The target is a four-helix bundle protein from Cyanobacteriota, and the sequence here may be just one domain of it.

Target sequence: MQDFIHSYQELQVYQLAFDSSVEIYQLSQGFPEAEKDLLTRQMLTASRSACASIAAAWGKRRYRRAFVATLSDAQAEAAEMQTWIQIAMACGYLGGEAGQTLFGRYRLIFSALDRLIGDASVWLKPLGEEL

The site combines the target's N-terminal stretch, Met1 to Val13, with a helical surface running from Gln100 to Trp123. It mixes nonpolar side chains such as Phe4, Leu108 and Trp123 with charged ones such as Arg107, Arg115 and Asp119.

Starting binder, an 88-residue miniprotein: MSSFLKKYVEAMEKAKKKGNPDEVLEKFLLLSLISFKSAAIAFEKVFGVPLTEEKLEEAFEEFMKNYSKSENPLEAFGKALKKVLKKQ

Predicted structure:
């Protein structure tokens, strides 16, 4: 039984991804206009997709392969964000302290998703396959 | 108790019995990334020391501040926990 987690919104990894995506939006407002349809667009897309994919995966817990595949998508977006953040820092768009904090957050999200995937059987809904 | 919580508590107790404090801390960090409520319950069961969800949240905020500057996330998390537990 899901004793303490009734919604994907209660997952700490979801909350971290959500808060990080909002911070990416706020910080990207200072990026050069030339990046609007390039780096800025990529970062906004990846950060939001990571968050949305965690939520979508939670809804797919009846189906192991779908659950794992959707978590893997979120994990890939978290890895992309680590790359985009490093690029933004190297280009001088993102300050060192803010960049390191966000990089660390996506590294942690990546690690958490890796564990959820590795322990996927624990998270599947028990209906149907328990007996 | 949920099946994932039981699994994590058993794993933490096993690592503690082996005298492997890093493994215990790693499993506790992982559970915290899933649910503060579950992790707080697991901590109390494994160590016999109370830890509220609010205190764990405080520790996590401190951890996140230091993690960005540290190459060792487990060390950063352990330090944050110590700090919060000393305030009890």
């Amino acid at each position: 039984m899901q004793d303490f987690i009734h919604s994907y919104q209660e997952l700490q990894v979801y909350q971290l991804a959500f808060d990080s995506s909002v911070e990416i939006y706020q910080l990207s407002q200072g990026f050069p206009e030339a990046e609007k349809d390039l780096l800025t667009r990529q970062m906004l897309t990846a950060s939001r997709s990571a968050c949305a994919s965690i939520a979508a995966a939670w809804g797919k817990r009846r189906y192991r392969r779908a659950f794992v595949a959707t978590l893997s998508d979120a994990q890939a977006e978290a890895a992309e964000m680590q790359t985009w953040i490093q690029i933004a820092m190297a280009c001088g768009y993102l300050g060192g302290e803010a960049g390191q904090t966000l990089f660390g957050r996506y590294r942690l999200i990546f690690s958490a998703l890796d564990r959820l995937i590795g322990d996927a059987s624990v998270w599947l809904k028990p209906l149907g396959e328990e007996l | 108790m949920s099946s994932f919580l039981k699994k994590y508590v058993e794993a933490m107790e096993k690592a503690k019995k082996k005298g492997n404090p890093d493994e215990v801390l790693e499993k506790f960090l992982l559970l915290s990334l899933i649910s503060f409520k579950s992790a707080a319950i697991a901590f109390e069961k494994v160590f016999g020391v109370p830890l509220t969800e609010e205190k764990l949240e405080e520790a996590f905020e401190e951890f996140m501040k230091n993690y960005s500057k540290s190459e060792n996330p487990l060390e950063a998390f352990g330090k944050a926990l110590k700090k919060v537990l000393k305030k009890q």

All structures and outcomes here are computed predictions, and none is a laboratory measurement. Each candidate alters the incumbent, the best design so far, and is compared with it. Replacements are always in the binder.

## Candidate 1

Q: What does tyrosine in place of Phe4, in the binder's first helix, do?

A: The modelled interaction gets stronger, and Tyr4 enters the incumbent. The ring still rests against target Val122 and Trp123 but leaves target Ile5. The added hydroxyl shows no hydrogen bond here, so the contacts do not explain the gain.

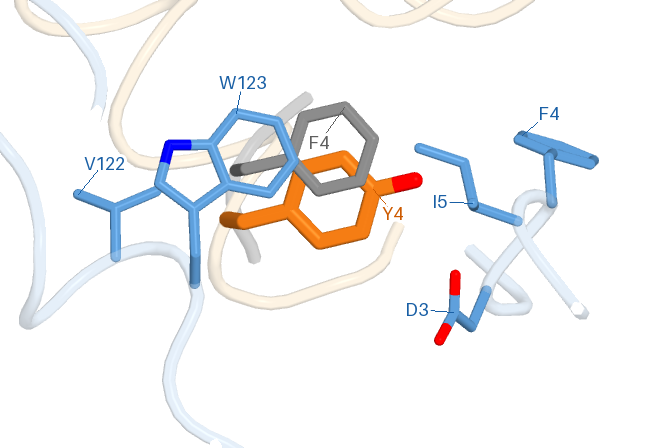
Tyrosine in place of Phe4, with the old side chain gray, the new one orange, and target residues including Ile5, Val122 and Trp123 blue. The close-ups each come from a single predicted structure, whose polar contacts are dashed; some don't hold up in repeat predictions, and the text doesn't count them.

## Candidate 2

Q: How does isoleucine in place of Tyr67, in the fourth helix, fare?

A: It scores about level with the incumbent, which stays. Tyrosine hydrogen-bonds to target Arg107 and the backbone of target Gly104. Isoleucine gives up those bonds, keeps touching target Gly104 and Leu108, and adds target Thr101. Nonpolar contact may be enough here.

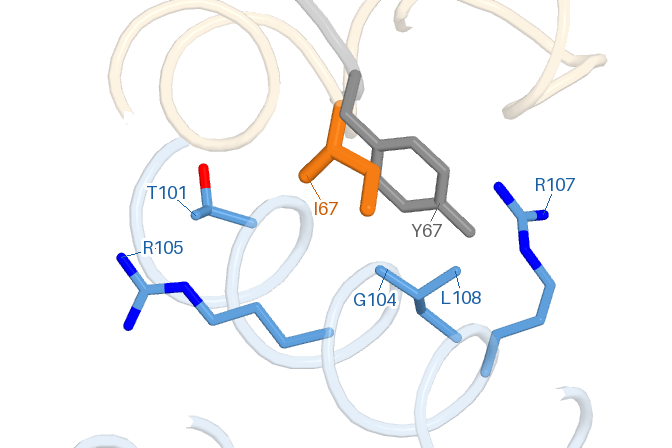
Isoleucine in place of Tyr67, with target Thr101, Gly104, Arg107 and Leu108.

## Candidate 3

Q: What follows from glutamate in place of Phe36, in the third helix?

A: It is predicted to destabilize the complex and is dropped. Glutamate keeps the ring's contact with target Gln12 and adds a hydrogen bond to it, but the binder shifts. The backbone bond to target Gln12 passes from binder Ile34 to Leu33, and binder Ser35 leaves target Ile5. The ring may help seat this segment.

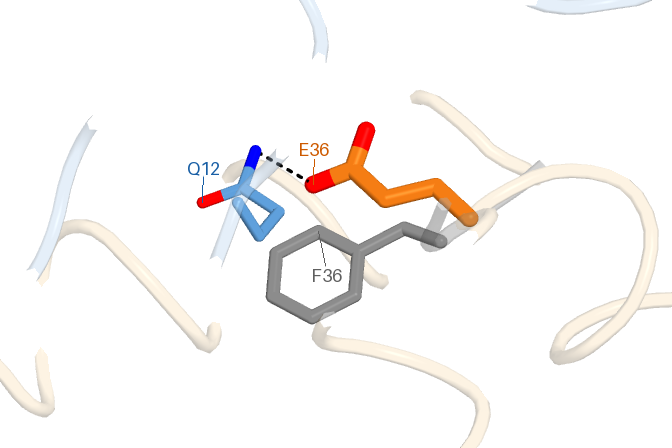
Glutamate in place of Phe36, with target Gln12.

## Candidate 4

Q: What about glutamate in place of Tyr8, in the first helix, with isoleucine in place of Leu30, in the second?

A: The pair scores below the incumbent and is set aside. Tyr8 lies against target Arg115 and hydrogen-bonds to target Asp119. Glutamate forms a salt bridge with the arginine but brings its negative charge close to the aspartate. Ile30 keeps contact with target Ser111 and adds Arg115. Charge repulsion is a plausible cost, though neither replacement is tested alone.

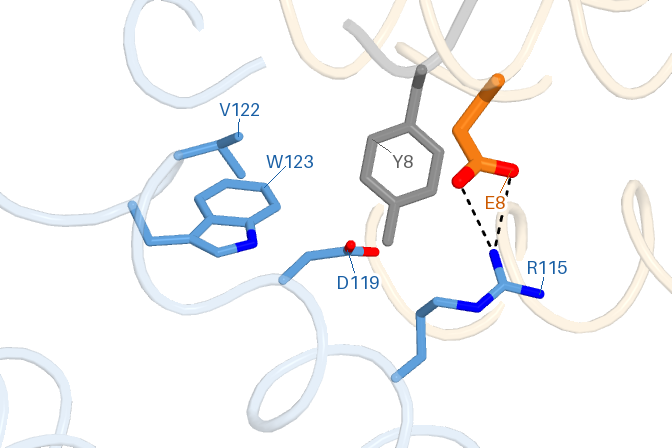
Glutamate in place of Tyr8, with target Arg115 and Asp119.

## Candidate 5

Q: What is the effect of histidine in place of Lys37, in the third helix?

A: The modelled interaction gets much weaker, so lysine stays. Lys37 lies against target Phe4, whereas the histidine variant has no reliable placement on the target. Lysine's long chain and positive tip can both suit an aromatic ring, and the shorter, mostly neutral histidine may not imitate them.

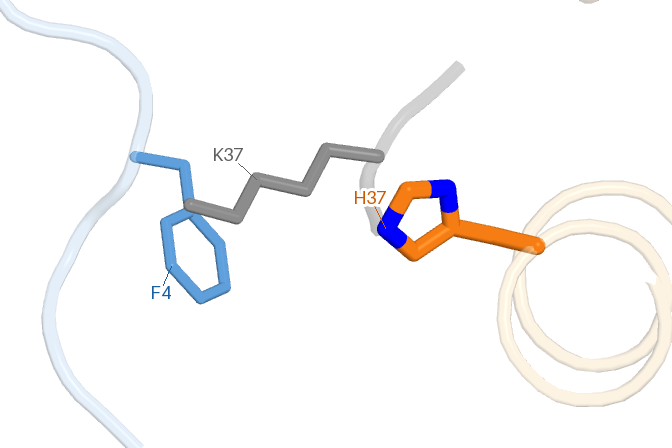
Histidine in place of Lys37, overlaid on the incumbent's pose, with target Phe4.

## Candidate 6

Q: And leucine in place of Lys37?

A: This scores far below the incumbent and is discarded. Leucine could in principle offer target Phe4 a nonpolar surface, yet no dependable binding arrangement emerges. Lysine apparently contributes more than hydrophobic contact.

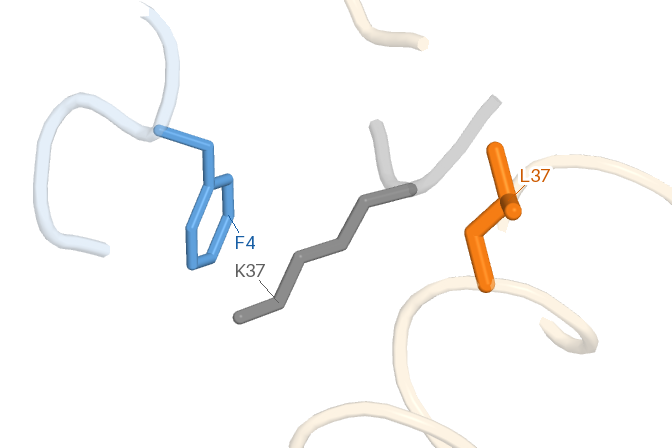
Leucine in place of Lys37, overlaid on the incumbent's pose, with target Phe4.

## Candidate 7

Q: What does threonine in place of Ser2, in the binder's N-terminal loop, do?

A: Predicted affinity is essentially unchanged, and serine is retained. Serine only grazes target Gln2, while threonine, larger by a methyl group, sits against it. Extra contact between chain ends, which are often mobile, seems to count for little.

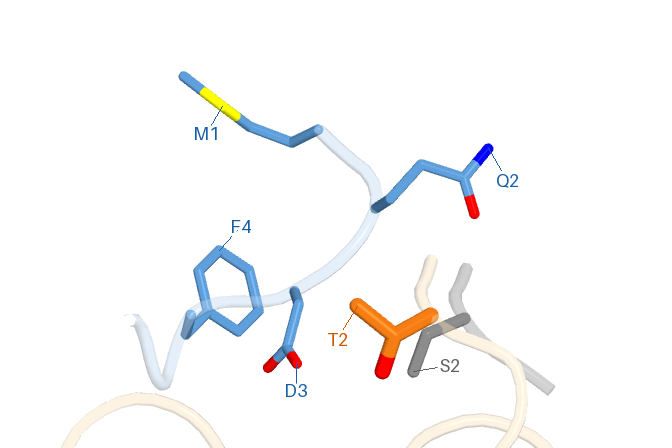
Threonine in place of Ser2, with target Met1, Gln2, Asp3 and Phe4.

## Candidate 8

Q: How does leucine in place of Phe36 fare together with methionine in place of Lys37?

A: The pair is expected to reduce affinity sharply and is not kept. The original residues meet target Gln12 and Phe4 respectively, but the variant cannot be placed with confidence. Methionine resembles lysine in shape and lacks its charge. Losing lysine could account for the result, as in candidates 5 and 6, but Leu36 may contribute.

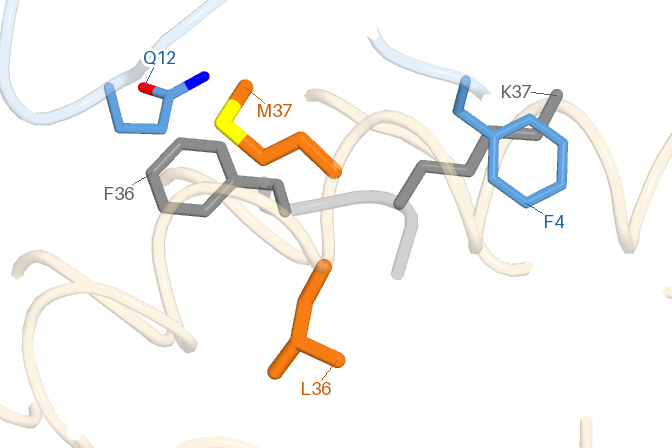
Leucine in place of Phe36 and methionine in place of Lys37, overlaid on the incumbent's pose, with target Phe4 and Gln12.

## Candidate 9

Q: What happens with glycine in place of Lys37?

A: The complex is predicted to be greatly destabilized, and the incumbent stands. The binder's position becomes uncertain. Glycine leaves no side chain to cover target Phe4 and tends to loosen helices. Since removing the side chain also hurts, crowding alone is unlikely to explain the histidine and leucine results.

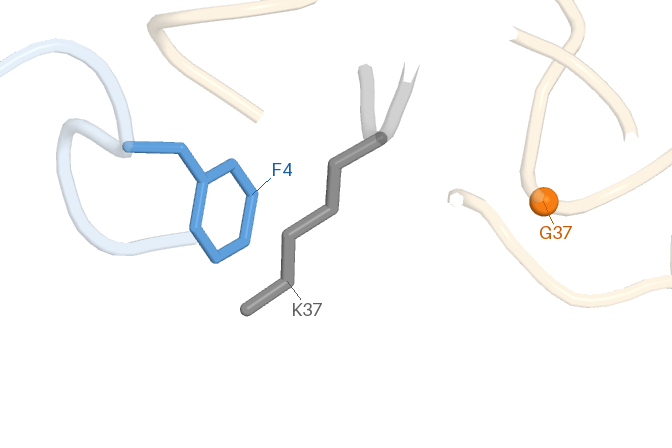
Glycine in place of Lys37, overlaid on the incumbent's pose, with target Phe4.

## Candidate 10

Q: What comes of phenylalanine in place of both Tyr4 and Tyr67?

A: The modelled interaction gets weaker, so both tyrosines remain. Binder Phe4 still meets target Val122 and Trp123 and adds Asp3. Phe67 keeps its nonpolar contacts but cannot hydrogen-bond to target Gly104 or Arg107. Undoing candidate 1 could explain the decline by itself, especially as candidate 2 loses the same bonds without penalty.

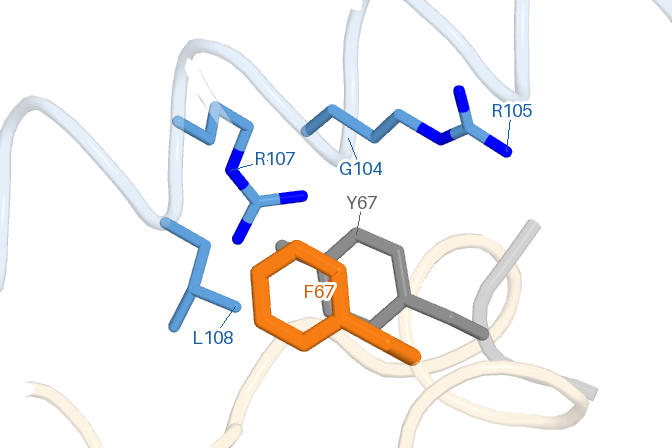
Phenylalanine in place of Tyr67, with target Gly104, Arg107 and Leu108.

## Candidate 11

Q: How about alanine in place of Ile34, in the second helix, with valine in place of Ile41, in the third?

A: Together they are expected to enhance affinity, and both are carried forward. Ala34 keeps the backbone bond to target Gln12 and the contact with target Trp123, but loses target Leu116. Val41 still touches target Phe4.

Elsewhere, binder Tyr4 leaves target Val122 and gains hydrogen bonds to target Asp3 and the backbone of target Phe4. Binder Glu26 forms a salt bridge with target Arg115, and binder Lys27 no longer crowds that like charge. Smaller side chains may let the binder settle more favorably, though the credit cannot be divided between them.

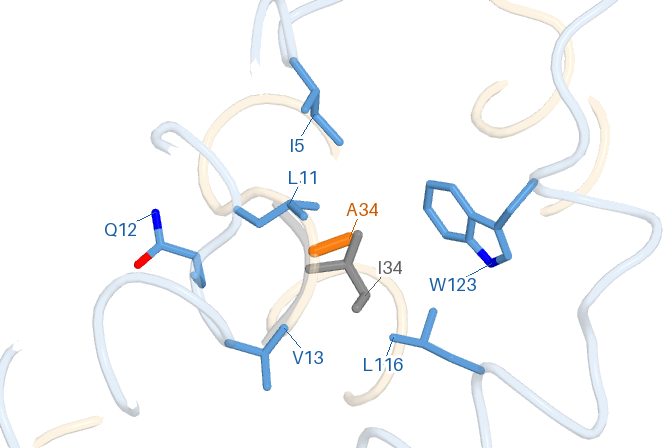
Alanine in place of Ile34, with target Gln12, Leu116 and Trp123.

## Candidate 12

Q: What does isoleucine in place of Leu5, in the first helix, do?

A: The modelled interaction holds steady, and leucine stays. Leucine brushes target Gln2 and Phe4, while isoleucine makes fuller contact with that phenylalanine. This position appears to accept either shape.

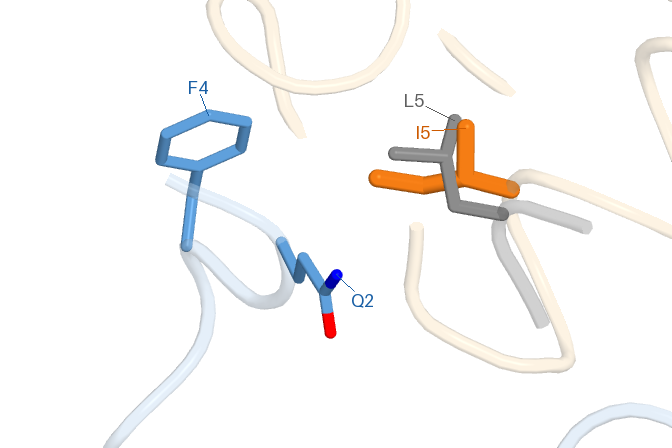
Isoleucine in place of Leu5, with target Gln2 and Phe4.

## Candidate 13

Q: What follows from glutamine in place of Tyr4 with isoleucine in place of Tyr67?

A: The candidate scores far below the incumbent and is dropped. No trustworthy arrangement replaces the one in which Tyr4 meets target Asp3, Ile5 and Trp123, and Tyr67 meets target Arg107 and Leu108. Glutamine can hydrogen-bond but has no ring. It is the likelier cause, since Ile67 alone is neutral, although that result comes from an earlier incumbent.

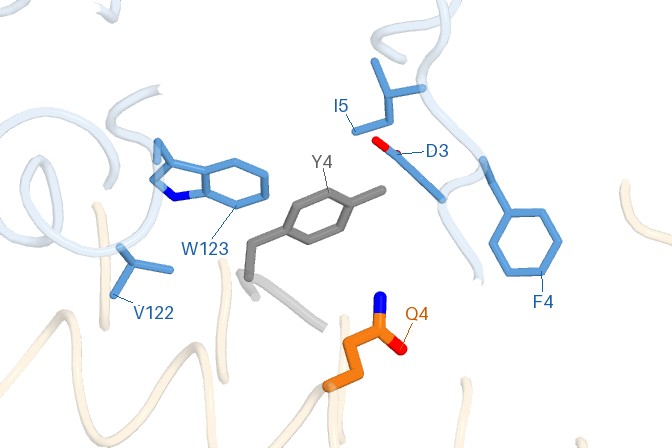
Glutamine in place of Tyr4, overlaid on the incumbent's pose, with target Asp3, Phe4, Ile5 and Trp123.

## Candidate 14

Q: How do asparagine in place of Glu26 and glutamine in place of Leu31, both in the second helix, fare?

A: They are predicted to destabilize the complex severely, and neither is kept. The model finds no convincing fit. Asparagine lacks the charge for Glu26's salt bridge with target Arg115. Leu31 only skims target Trp123 but may support the binder's own fold. Either loss could be responsible.

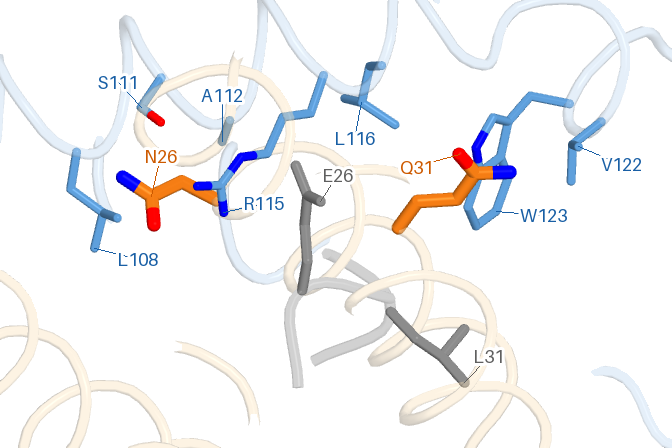
Asparagine in place of Glu26 and glutamine in place of Leu31, overlaid on the incumbent's pose, with target Arg115 and Trp123.

## Candidate 15

Q: What is the effect of aspartate in place of Pro73, in the fifth helix?

A: It is predicted to stabilize the complex, and Asp73 joins the incumbent. Proline has no consistent contact with the target. Aspartate hydrogen-bonds to target Ser111 and forms a salt bridge with target Arg115. The gain probably comes from giving an idle position a charge that complements the nearby arginine.

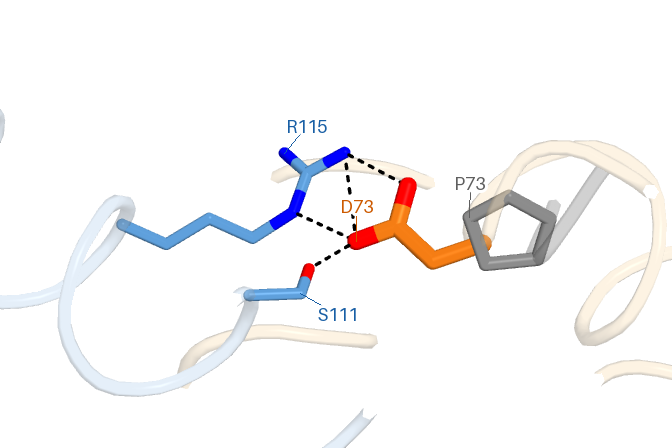
Aspartate in place of Pro73, with target Ser111 and Arg115.

## Candidate 16

Q: What about alanine in place of Ser38, in the third helix?

A: It scores much the same as the incumbent, which is retained. Alanine rests against target Phe4, which serine scarcely reaches, while binder Tyr4 loses some contact with target Asp3. These small changes may cancel.

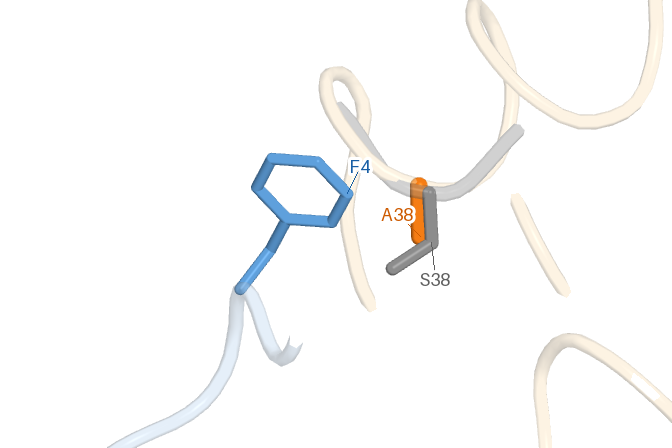
Alanine in place of Ser38, with target Phe4.

## Candidate 17

Q: What happens with asparagine in place of Ser35, in a loop, and glutamate in place of Lys37?

A: A large drop in affinity is expected, and the pair is discarded. Ser35 sits against target Ile5 and Lys37 against target Phe4, but the variant has no well-defined position. A negative charge is a poor partner for an aromatic face, and the result matches every other loss of Lys37. Asn35's share is unknown.

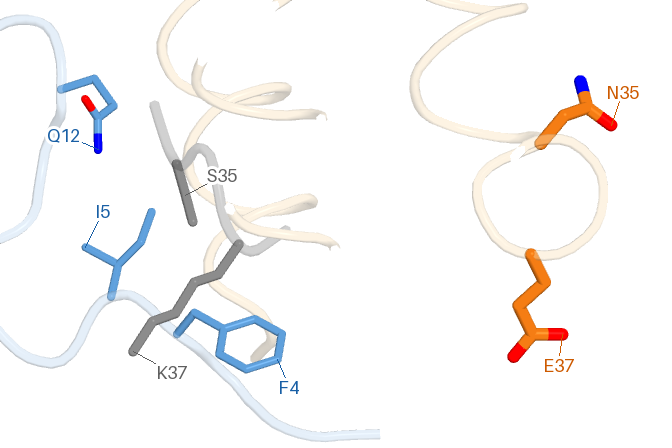
Asparagine in place of Ser35 and glutamate in place of Lys37, overlaid on the incumbent's pose, with target Phe4, Ile5 and Gln12.

## Candidate 18

Q: How does tryptophan in place of Tyr4 fare?

A: The modelled interaction gets weaker, so tyrosine stays. Tryptophan keeps target Ile5 and Trp123 and adds Val122, but loses the hydrogen bonds to target Asp3 and the backbone of target Phe4. A larger ring apparently cannot make up for a well-placed hydroxyl.

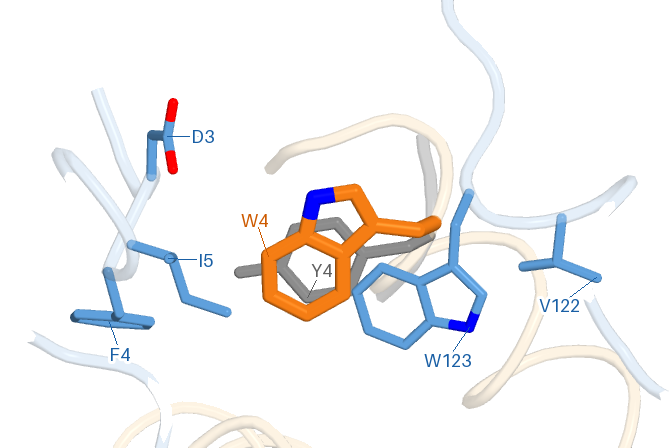
Tryptophan in place of Tyr4, with target Asp3, Phe4, Ile5, Val122 and Trp123.

## Candidate 19

Q: What does phenylalanine in place of Leu30, in the second helix, do?

A: It is expected to reduce affinity and is not adopted. Leucine touches target Arg115, Leu116 and Asp119, whereas phenylalanine meets target Ser111, Ala112 and Arg115. Binder Tyr67 and Ser68 gain contacts, but binder Tyr8 loses its hydrogen bond to target Trp123, and binder Lys27 its salt bridge with target Asp119. The rigid ring may fit poorly enough to disturb its neighbors.

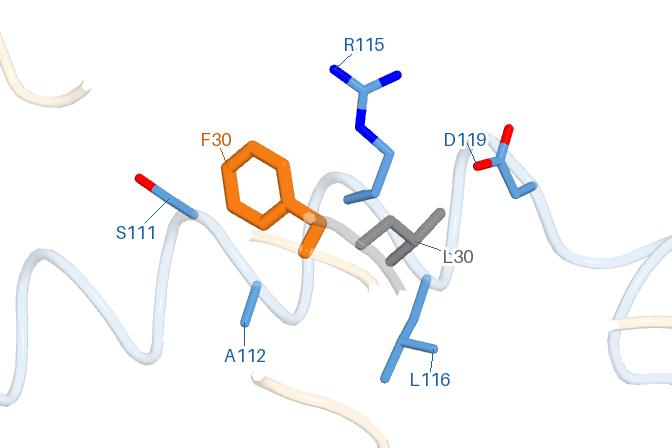
Phenylalanine in place of Leu30, with target Ser111, Ala112, Arg115, Leu116 and Asp119.

## What the predictions favor

The best design is candidate 15, which carries Tyr4, Ala34, Val41 and Asp73. It scores far above the starting binder, and its interface is predicted with confidence.

Final binder: MSSYLKKYVEAMEKAKKKGNPDEVLEKFLLLSLASFKSAAVAFEKVFGVPLTEEKLEEAFEEFMKNYSKSENDLEAFGKALKKVLKKQ

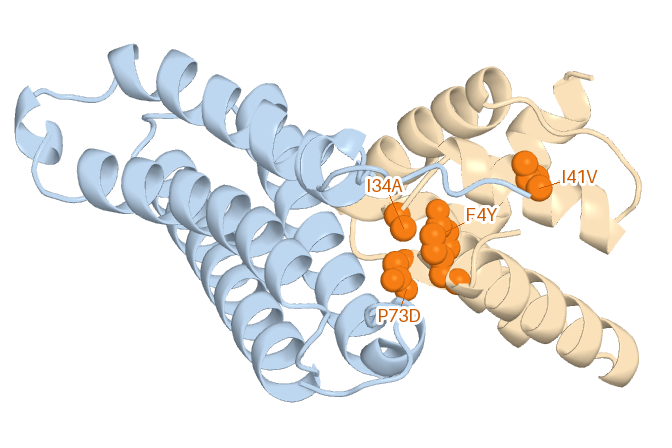
The whole final complex, with the target pale blue, the binder pale orange and the side chains that differ from the start as orange spheres.

Near the target's N-terminus, the predictions favor tyrosine at binder position 4, where it combines ring contact with hydrogen bonding, and lysine at 37, against target Phe4. Binder Leu33 and Ala34 make backbone bonds to target Val13 and Gln12, with binder Phe36 alongside. The smaller side chains at 34 and 41 are favored as a pair.

Along the helical surface, the predictions favor matched charges: binder Glu26 and Asp73 toward target Arg115, and binder Lys27 and the neutral Tyr8 toward target Asp119. Leucine suits binder position 30. Binder Leu33, Phe60, Phe63, Met64 and Tyr67 cover target Leu108, with isoleucine tolerated at 67 as a lone replacement. The conservative replacements at 2, 5 and 38 make little difference.

Above all, the predictions argue against replacing Lys37. They also disfavor larger rings at 4 and 30, glutamate at 36 and, on evidence from paired replacements only, glutamine at 4, an acid at 8, and losing Glu26 and Leu31 together.